# Mutating a helical minibinder against the Uup C-terminal domain

The target is an ABC transporter Uup C-terminal domain-containing protein from a Desulfobacteraceae bacterium, possibly just one domain of it: MEEYPGNLNEYYDHLERIAKTSSEGPDKKQSQVLSSRDKKSRRAQKRQEAERRHLIRATLKPIQEKLVVLEERISDLEKRQKELETILSDPGIFSDKNKSPLFLNEYKEVREKLIELIARWEFAQDQLESTKRGLGI

Our starting binder has 68 residues: MSEEMSAEELIERAYEVYKEYAEKSKGSSSPEERKRLFIKLLNALLDGDPEALEEVLREMEEWLEEND

Structure prediction before any mutation:
Amino acid sequence: MEEYPGNLNEYYDHLERIAKTSSEGPDKKQSQVLSSRDKKSRRAQKRQEAERRHLIRATLKPIQEKLVVLEERISDLEKRQKELETILSDPGIFSDKNKSPLFLNEYKEVREKLIELIARWEFAQDQLESTKRGLGI
Amino acid sequence: MSEEMSAEELIERAYEVYKEYAEKSKGSSSPEERKRLFIKLLNALLDGDPEALEEVLREMEEWLEEND
């Protein structure tokens, strides 16, 4: 049904193994040592949580960077598209045999590029969402 | 109903109908509404989609007939 890249599946398996190594066996017979072991366990838990947050951030970063670039290009083209629509809606420009072909061609090119970039943006959003689900977030 | 109007003839008709619509509707439609119809027309022309072109033409022609 859905096909995942092998790198992504391998990465999720790695994260699952990290999560599974957090289980521990209880020992209730040494209550006097418990305060010192509780502090060590609490510090180890905080360090493990920090490492997990760093790993999550690093895993998401390349997808998020791709999204930023795509969003900037889309925004720039959307601004240009609106400018061209305003220009072309002027009857004096639209009927001008020297100007209108240039603006019409640019409008067509901008529209086609926006369709392409939005599709790439949607794919990257799906990658981000899928990656977050694999990370449990 | 099979009509074989050339692409150039469709474009010329669409342009003339839009010009008449835009002039006659100035008192009763907003600039945004007229721009919406123009963009719809423009996209139909660039896509080479005769059904979309006929749809936008029908909308404008129906308005013109009702406000004759």

The site is a helical surface where the target's Leu88, Phe94 and Tyr107 offer nonpolar contact, bordered by Glu85, Ser89, Ser95, Lys108 and Arg111. Binder Tyr15 reaches it from helix 1, and Lys35, Phe38, Ile39, Leu42, Asn43, Leu46 and Asp47 from helix 2.

We infer each mutation's effect from how a prediction model rates the interface, so structures and outcomes are computed, not measured. Each variant is compared with the parent sequence, the best design so far.

## Y15W and I39N

The calculation disfavors Y15W with I39N. In the parent, binder Tyr15 rests against target Phe94 and Ser95, and binder Ile39 against target Glu85. Tryptophan needs more room and asparagine gives up nonpolar surface, but the variant cannot be placed reliably, so we cannot tell which matters.

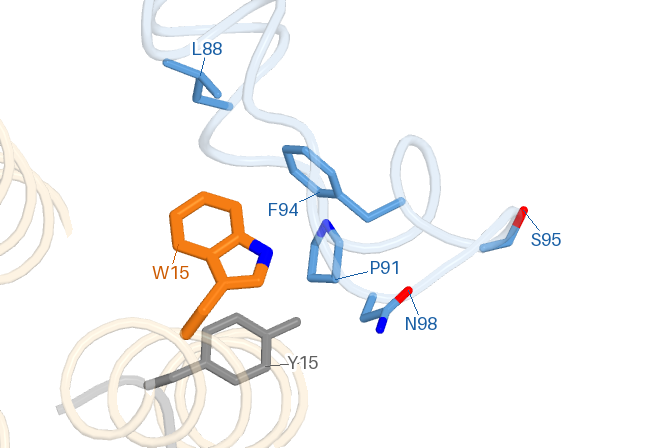
Y15W beside target Phe94 and Ser95, with the old side chain gray, the new one orange and target residues blue. Dashes in these pictures mark polar contacts in a single prediction; the text counts only contacts that most of the models share.

## Y15L, L42V and N43G

Together, Y15L, L42V and N43G score below the parent, and their docking is uncertain. We lose the ring at 15, shorten the leucine touching target Leu88 and Tyr107, and remove the amide that hydrogen bonds to target Arg111. Glycine may also loosen helix 2.

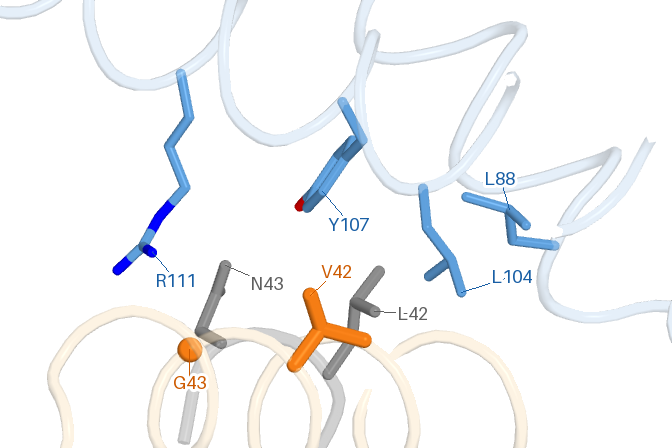
L42V and N43G near target Leu88, Tyr107 and Arg111.

## L42R and D47E

L42R with D47E is strongly disfavored, and no dependable complex emerges. Glutamate keeps the charge that binder Asp47 uses in its salt bridge to target Arg111. Arginine is the likelier problem, bringing a charge to the nonpolar contact with target Leu88 and Tyr107.

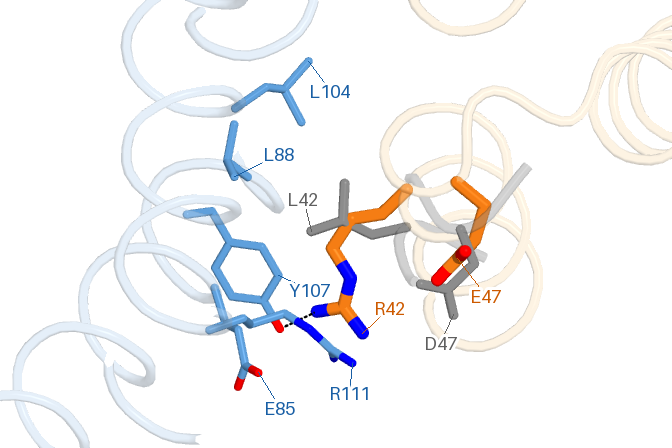
L42R and D47E with target Leu88, Tyr107 and Arg111.

## F38Y, N43F and D47S

The variant carrying F38Y, N43F and D47S scores below the parent. It adds a hydroxyl to the ring lying against target Leu88, Ser89 and Phe94, and replaces both polar partners of target Arg111. Either could cost something, though the binder's position is too uncertain to say.

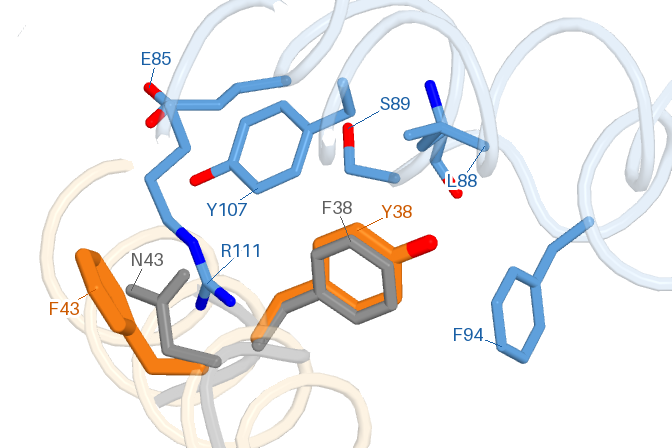
F38Y and N43F, laid onto the parent's pose, near target Leu88, Phe94 and Arg111.

## Y15M and L46V

Y15M with L46V scores far above the parent. Binder Met15 keeps contact with target Phe94 but leaves Ser95, while binder Val46 keeps Lys108 and Arg111 but leaves Tyr107. Binder Tyr18 now reaches target Ser89. Slimmer side chains may let the helices settle better, although neither mutation can take the credit alone. Both go into the new parent sequence.

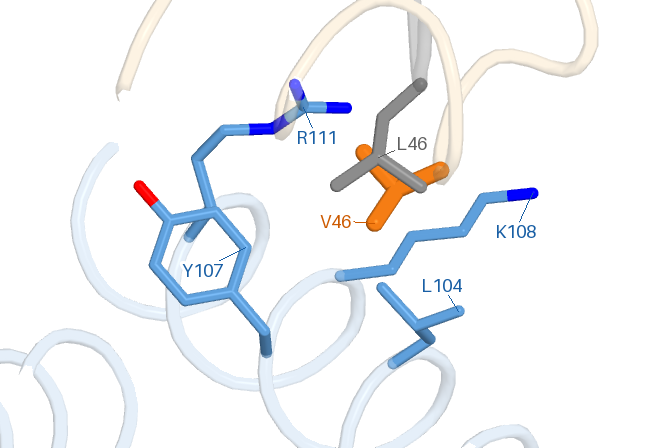
L46V among target Leu104, Tyr107, Lys108 and Arg111.

## K35E, L45Y and D47P

The calculation heavily disfavors K35E, L45Y and D47P together. Binder residue 35 loses its marginal contact with target Glu85, and residue 45 trades Phe94 for Leu104. Proline, which tends to disrupt helices, ends the salt bridge to target Arg111. The whole binder shifts, bringing its Ile11 to target Leu104 and costing its Tyr18 a hydrogen bond to the backbone of target Ser89.

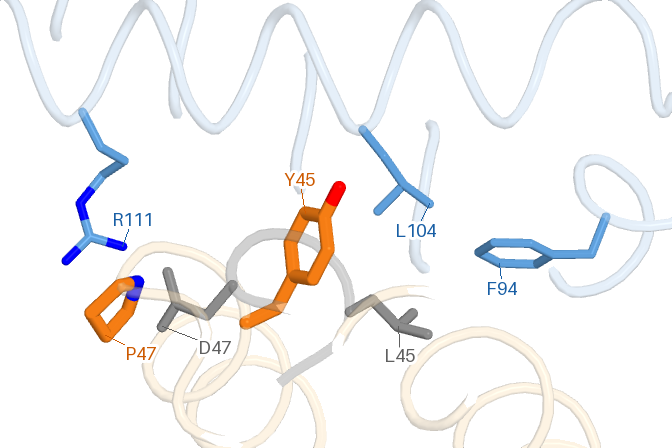
L45Y and D47P with target Phe94, Leu104 and Arg111.

## F38H, L42F and L45P

Combining F38H, L42F and L45P scores far below the parent and leaves the binding mode unresolved. These binder positions had covered target Glu85, Leu88, Ser89, Phe94 and Tyr107. A more polar ring, extra bulk and a proline within the helix are all plausible causes.

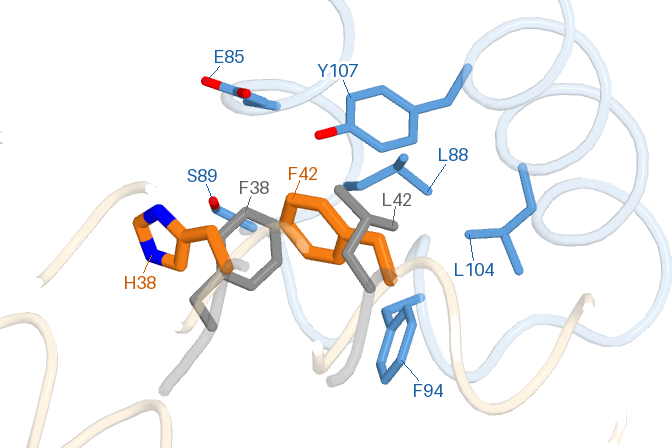
L42F and F38H near target Leu88, Phe94 and Tyr107.

## L42F

On its own, L42F is strongly disfavored, again without a trustworthy placement. This mutation is therefore enough for a large loss. Phenylalanine is hydrophobic like leucine, so I infer a problem of shape: a rigid ring may not fit against target Leu88 and Tyr107.

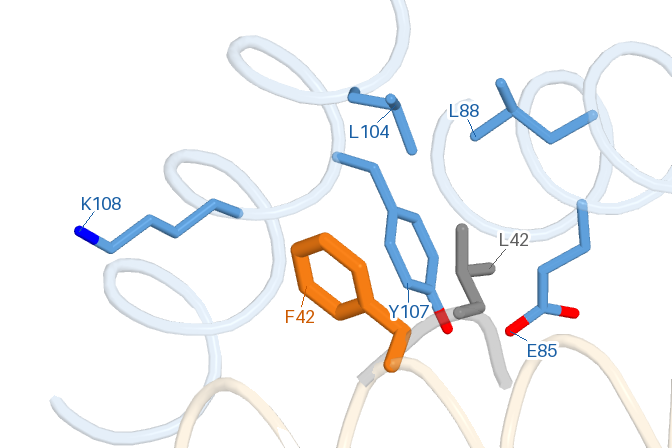
L42F beside target Leu88 and Tyr107.

## L45F

L45F is favored by the calculation. Where leucine touched target Phe94, the ring spans both Phe94 and Leu104, suggesting that this position has room to spare. On helix 1, binder Glu12 gains contact with target Lys97, and the backbone of binder Met15 hydrogen bonds to target Ser95. We carry Phe45 forward.

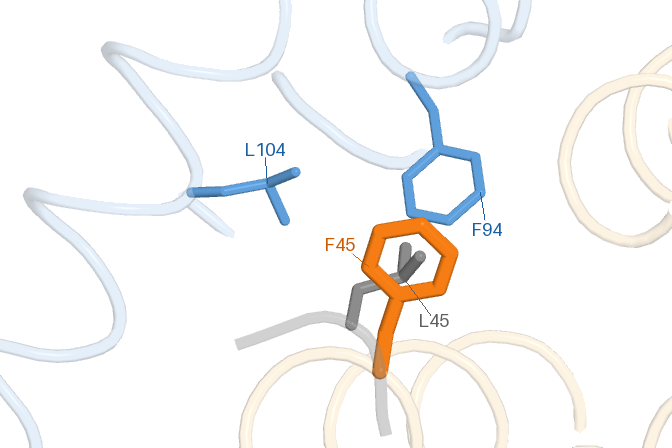
L45F with target Phe94 and Leu104.

## V46I

V46I scores below the parent. Isoleucine keeps valine's contacts with target Tyr107 and Lys108 and adds Leu104. Helix 1 pays, however: binder Glu12 leaves target Lys97, Met15 loses its hydrogen bond to Ser95, and Tyr18 leaves Phe94. One extra carbon may tilt the binder enough to outweigh the local gain.

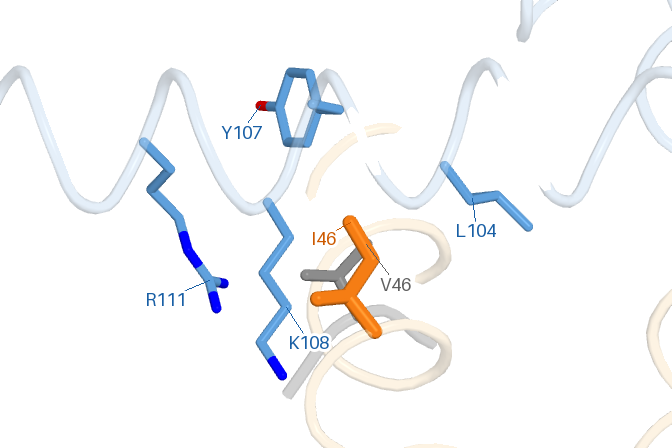
V46I among target Leu104, Tyr107, Lys108 and Arg111.

## I39V

The calculation is essentially indifferent to I39V. Both side chains touch target Glu85, and binder Leu42's loss of contact with that glutamate has no evident cost. Isoleucine's extra carbon seems dispensable, but the parent keeps it.

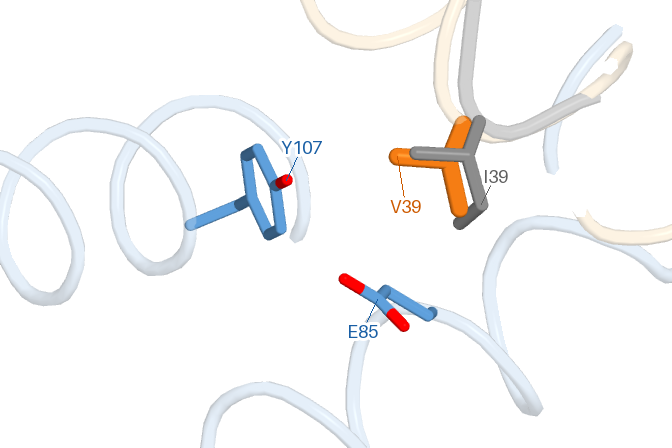
I39V near target Glu85 and Tyr107.

## E33L, K40R and F45V

The variant with E33L, K40R and F45V scores above the parent. Binder residues 33 and 40 make no persistent contact with the target, before or after. Val45 keeps target Leu104 and gives up Phe94, while binder Lys19 moves from target Pro91 to Ser95. These contacts do not explain the gain, though they show that 45 need not be aromatic. All three mutations join the parent sequence.

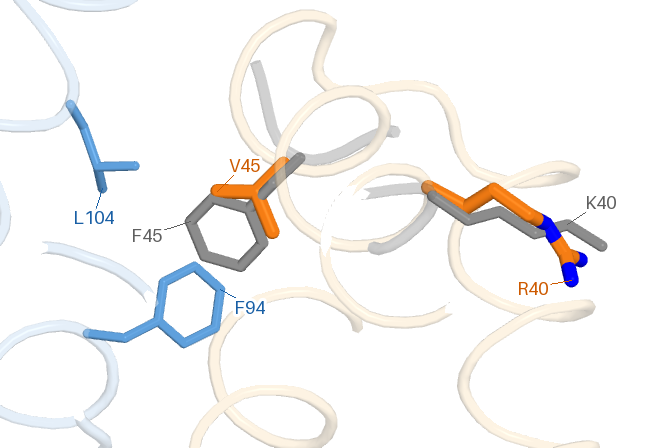
F45V and K40R, with target Phe94 and Leu104.

## Y18F

Y18F is strongly disfavored by the calculation. Binder Tyr18 hydrogen bonds to the backbone of target Ser89 and lies against Ser89, Pro91 and Phe94. Without the hydroxyl, the ring holds none of these contacts. Binder Glu12's salt bridge to target Lys97 and Met15's hydrogen bond to Ser95 disappear too. That one hydroxyl appears to anchor helix 1.

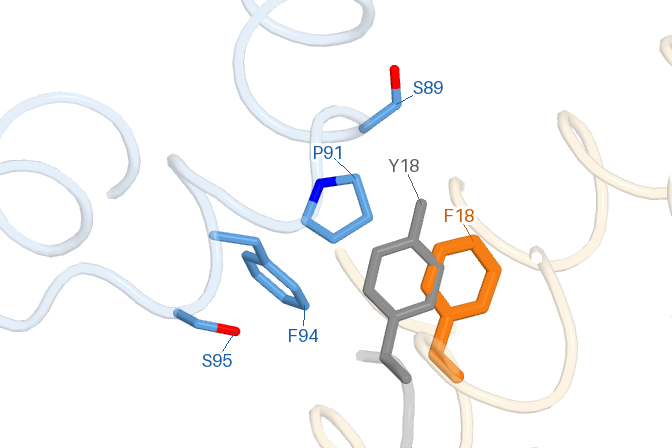
Y18F beside target Ser89, Pro91, Phe94 and Ser95.

## S25A, F38A and L42I

S25A, F38A and L42I together score about level with the parent, which stays unchanged. Binder residue 25 remains out of contact. Ala38 retains only target Ser89, but Ile42 keeps Leu88 and Tyr107 and picks up Phe94, perhaps compensating for the missing ring. Binder Asn43 gains contact with target Tyr107, while Glu12 loses its salt bridge to Lys97.

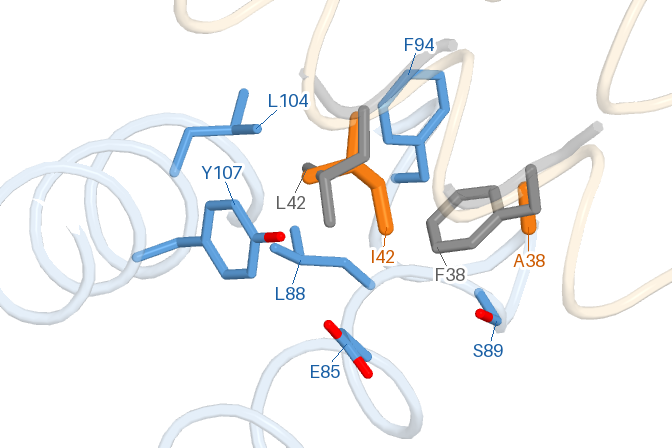
L42I and F38A near target Leu88, Ser89, Phe94 and Tyr107.

## S28K

S28K is neither favored nor disfavored. It sits in a binder loop where neither side chain engages the target. Binder Lys19 loses contact with target Ser95 at no apparent cost, and we keep Ser28.

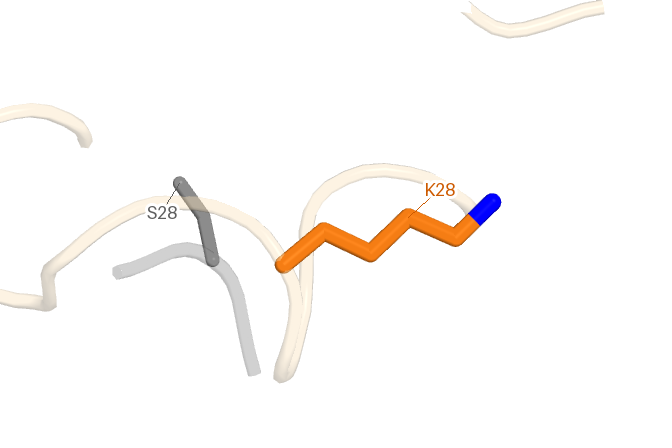
S28K, with no target residue close enough to be drawn.

## A22R and L42V

A22R with L42V falls far below the parent, with no reliably predicted arrangement. Binder Ala22 sits against target Pro91, where arginine may be too large, and valine may be too short to cover target Leu88 and Tyr107. Both variants containing Val42 lose ground, but neither isolates it.

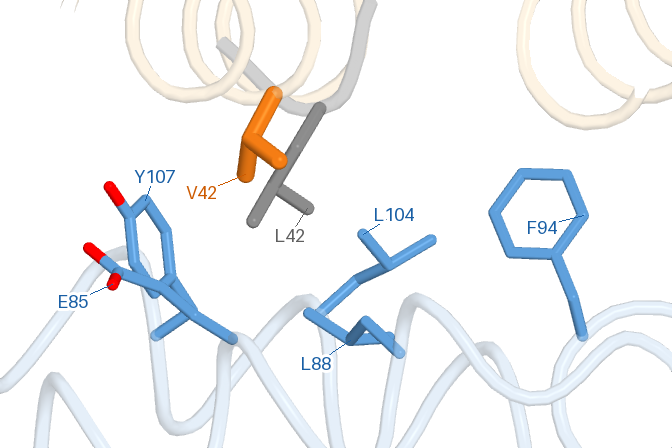
L42V near target Leu88, Phe94 and Tyr107.

## What this target wants from a binder

The best design carries Y15M, E33L, K40R, L45V and L46V, and scores far above the start, with a confidently predicted interface: MSEEMSAEELIERAMEVYKEYAEKSKGSSSPELRKRLFIRLLNAVVDGDPEALEEVLREMEEWLEEND

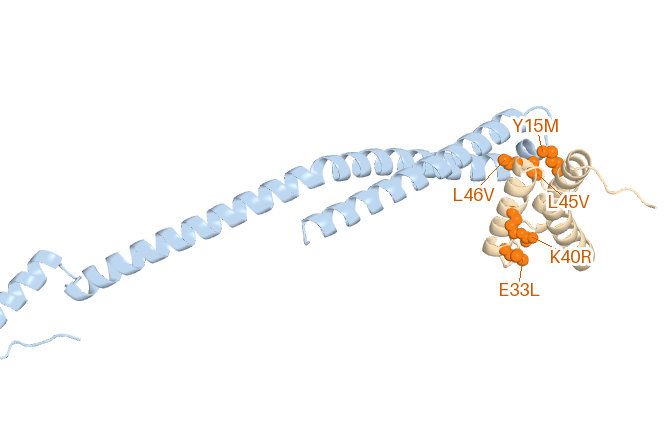
The final complex, with the target pale blue, the binder pale orange and side chains that differ from the start as orange spheres.

On binder helix 1, the predictions favor tyrosine at 18, its hydroxyl bonded to the backbone of target Ser89. Around it, the best design has flexible Met15 against target Phe94 and Ser95, small Ala22 against Pro91, and Glu12 paired with Lys97.

On helix 2, they favor a medium aliphatic side chain at 42, against target Leu88 and Tyr107: leucine, or isoleucine when accompanied by Ala38 and Ala25. At 46, valine is preferred to isoleucine. Position 45 accommodates valine or phenylalanine against target Leu104, and 39 takes isoleucine or valine. Binder Phe38 and Leu41 cover target Phe94, while Asn43 and Asp47 give target Arg111 a hydrogen bond and a salt bridge, though none of these four is tested alone.

The clearest things to avoid are removing the Tyr18 hydroxyl, putting phenylalanine at 42 and enlarging Val46. The predictions also argue against proline in helix 2, arginine at 22 or 42, and valine at 42, but that evidence comes only from combined mutations.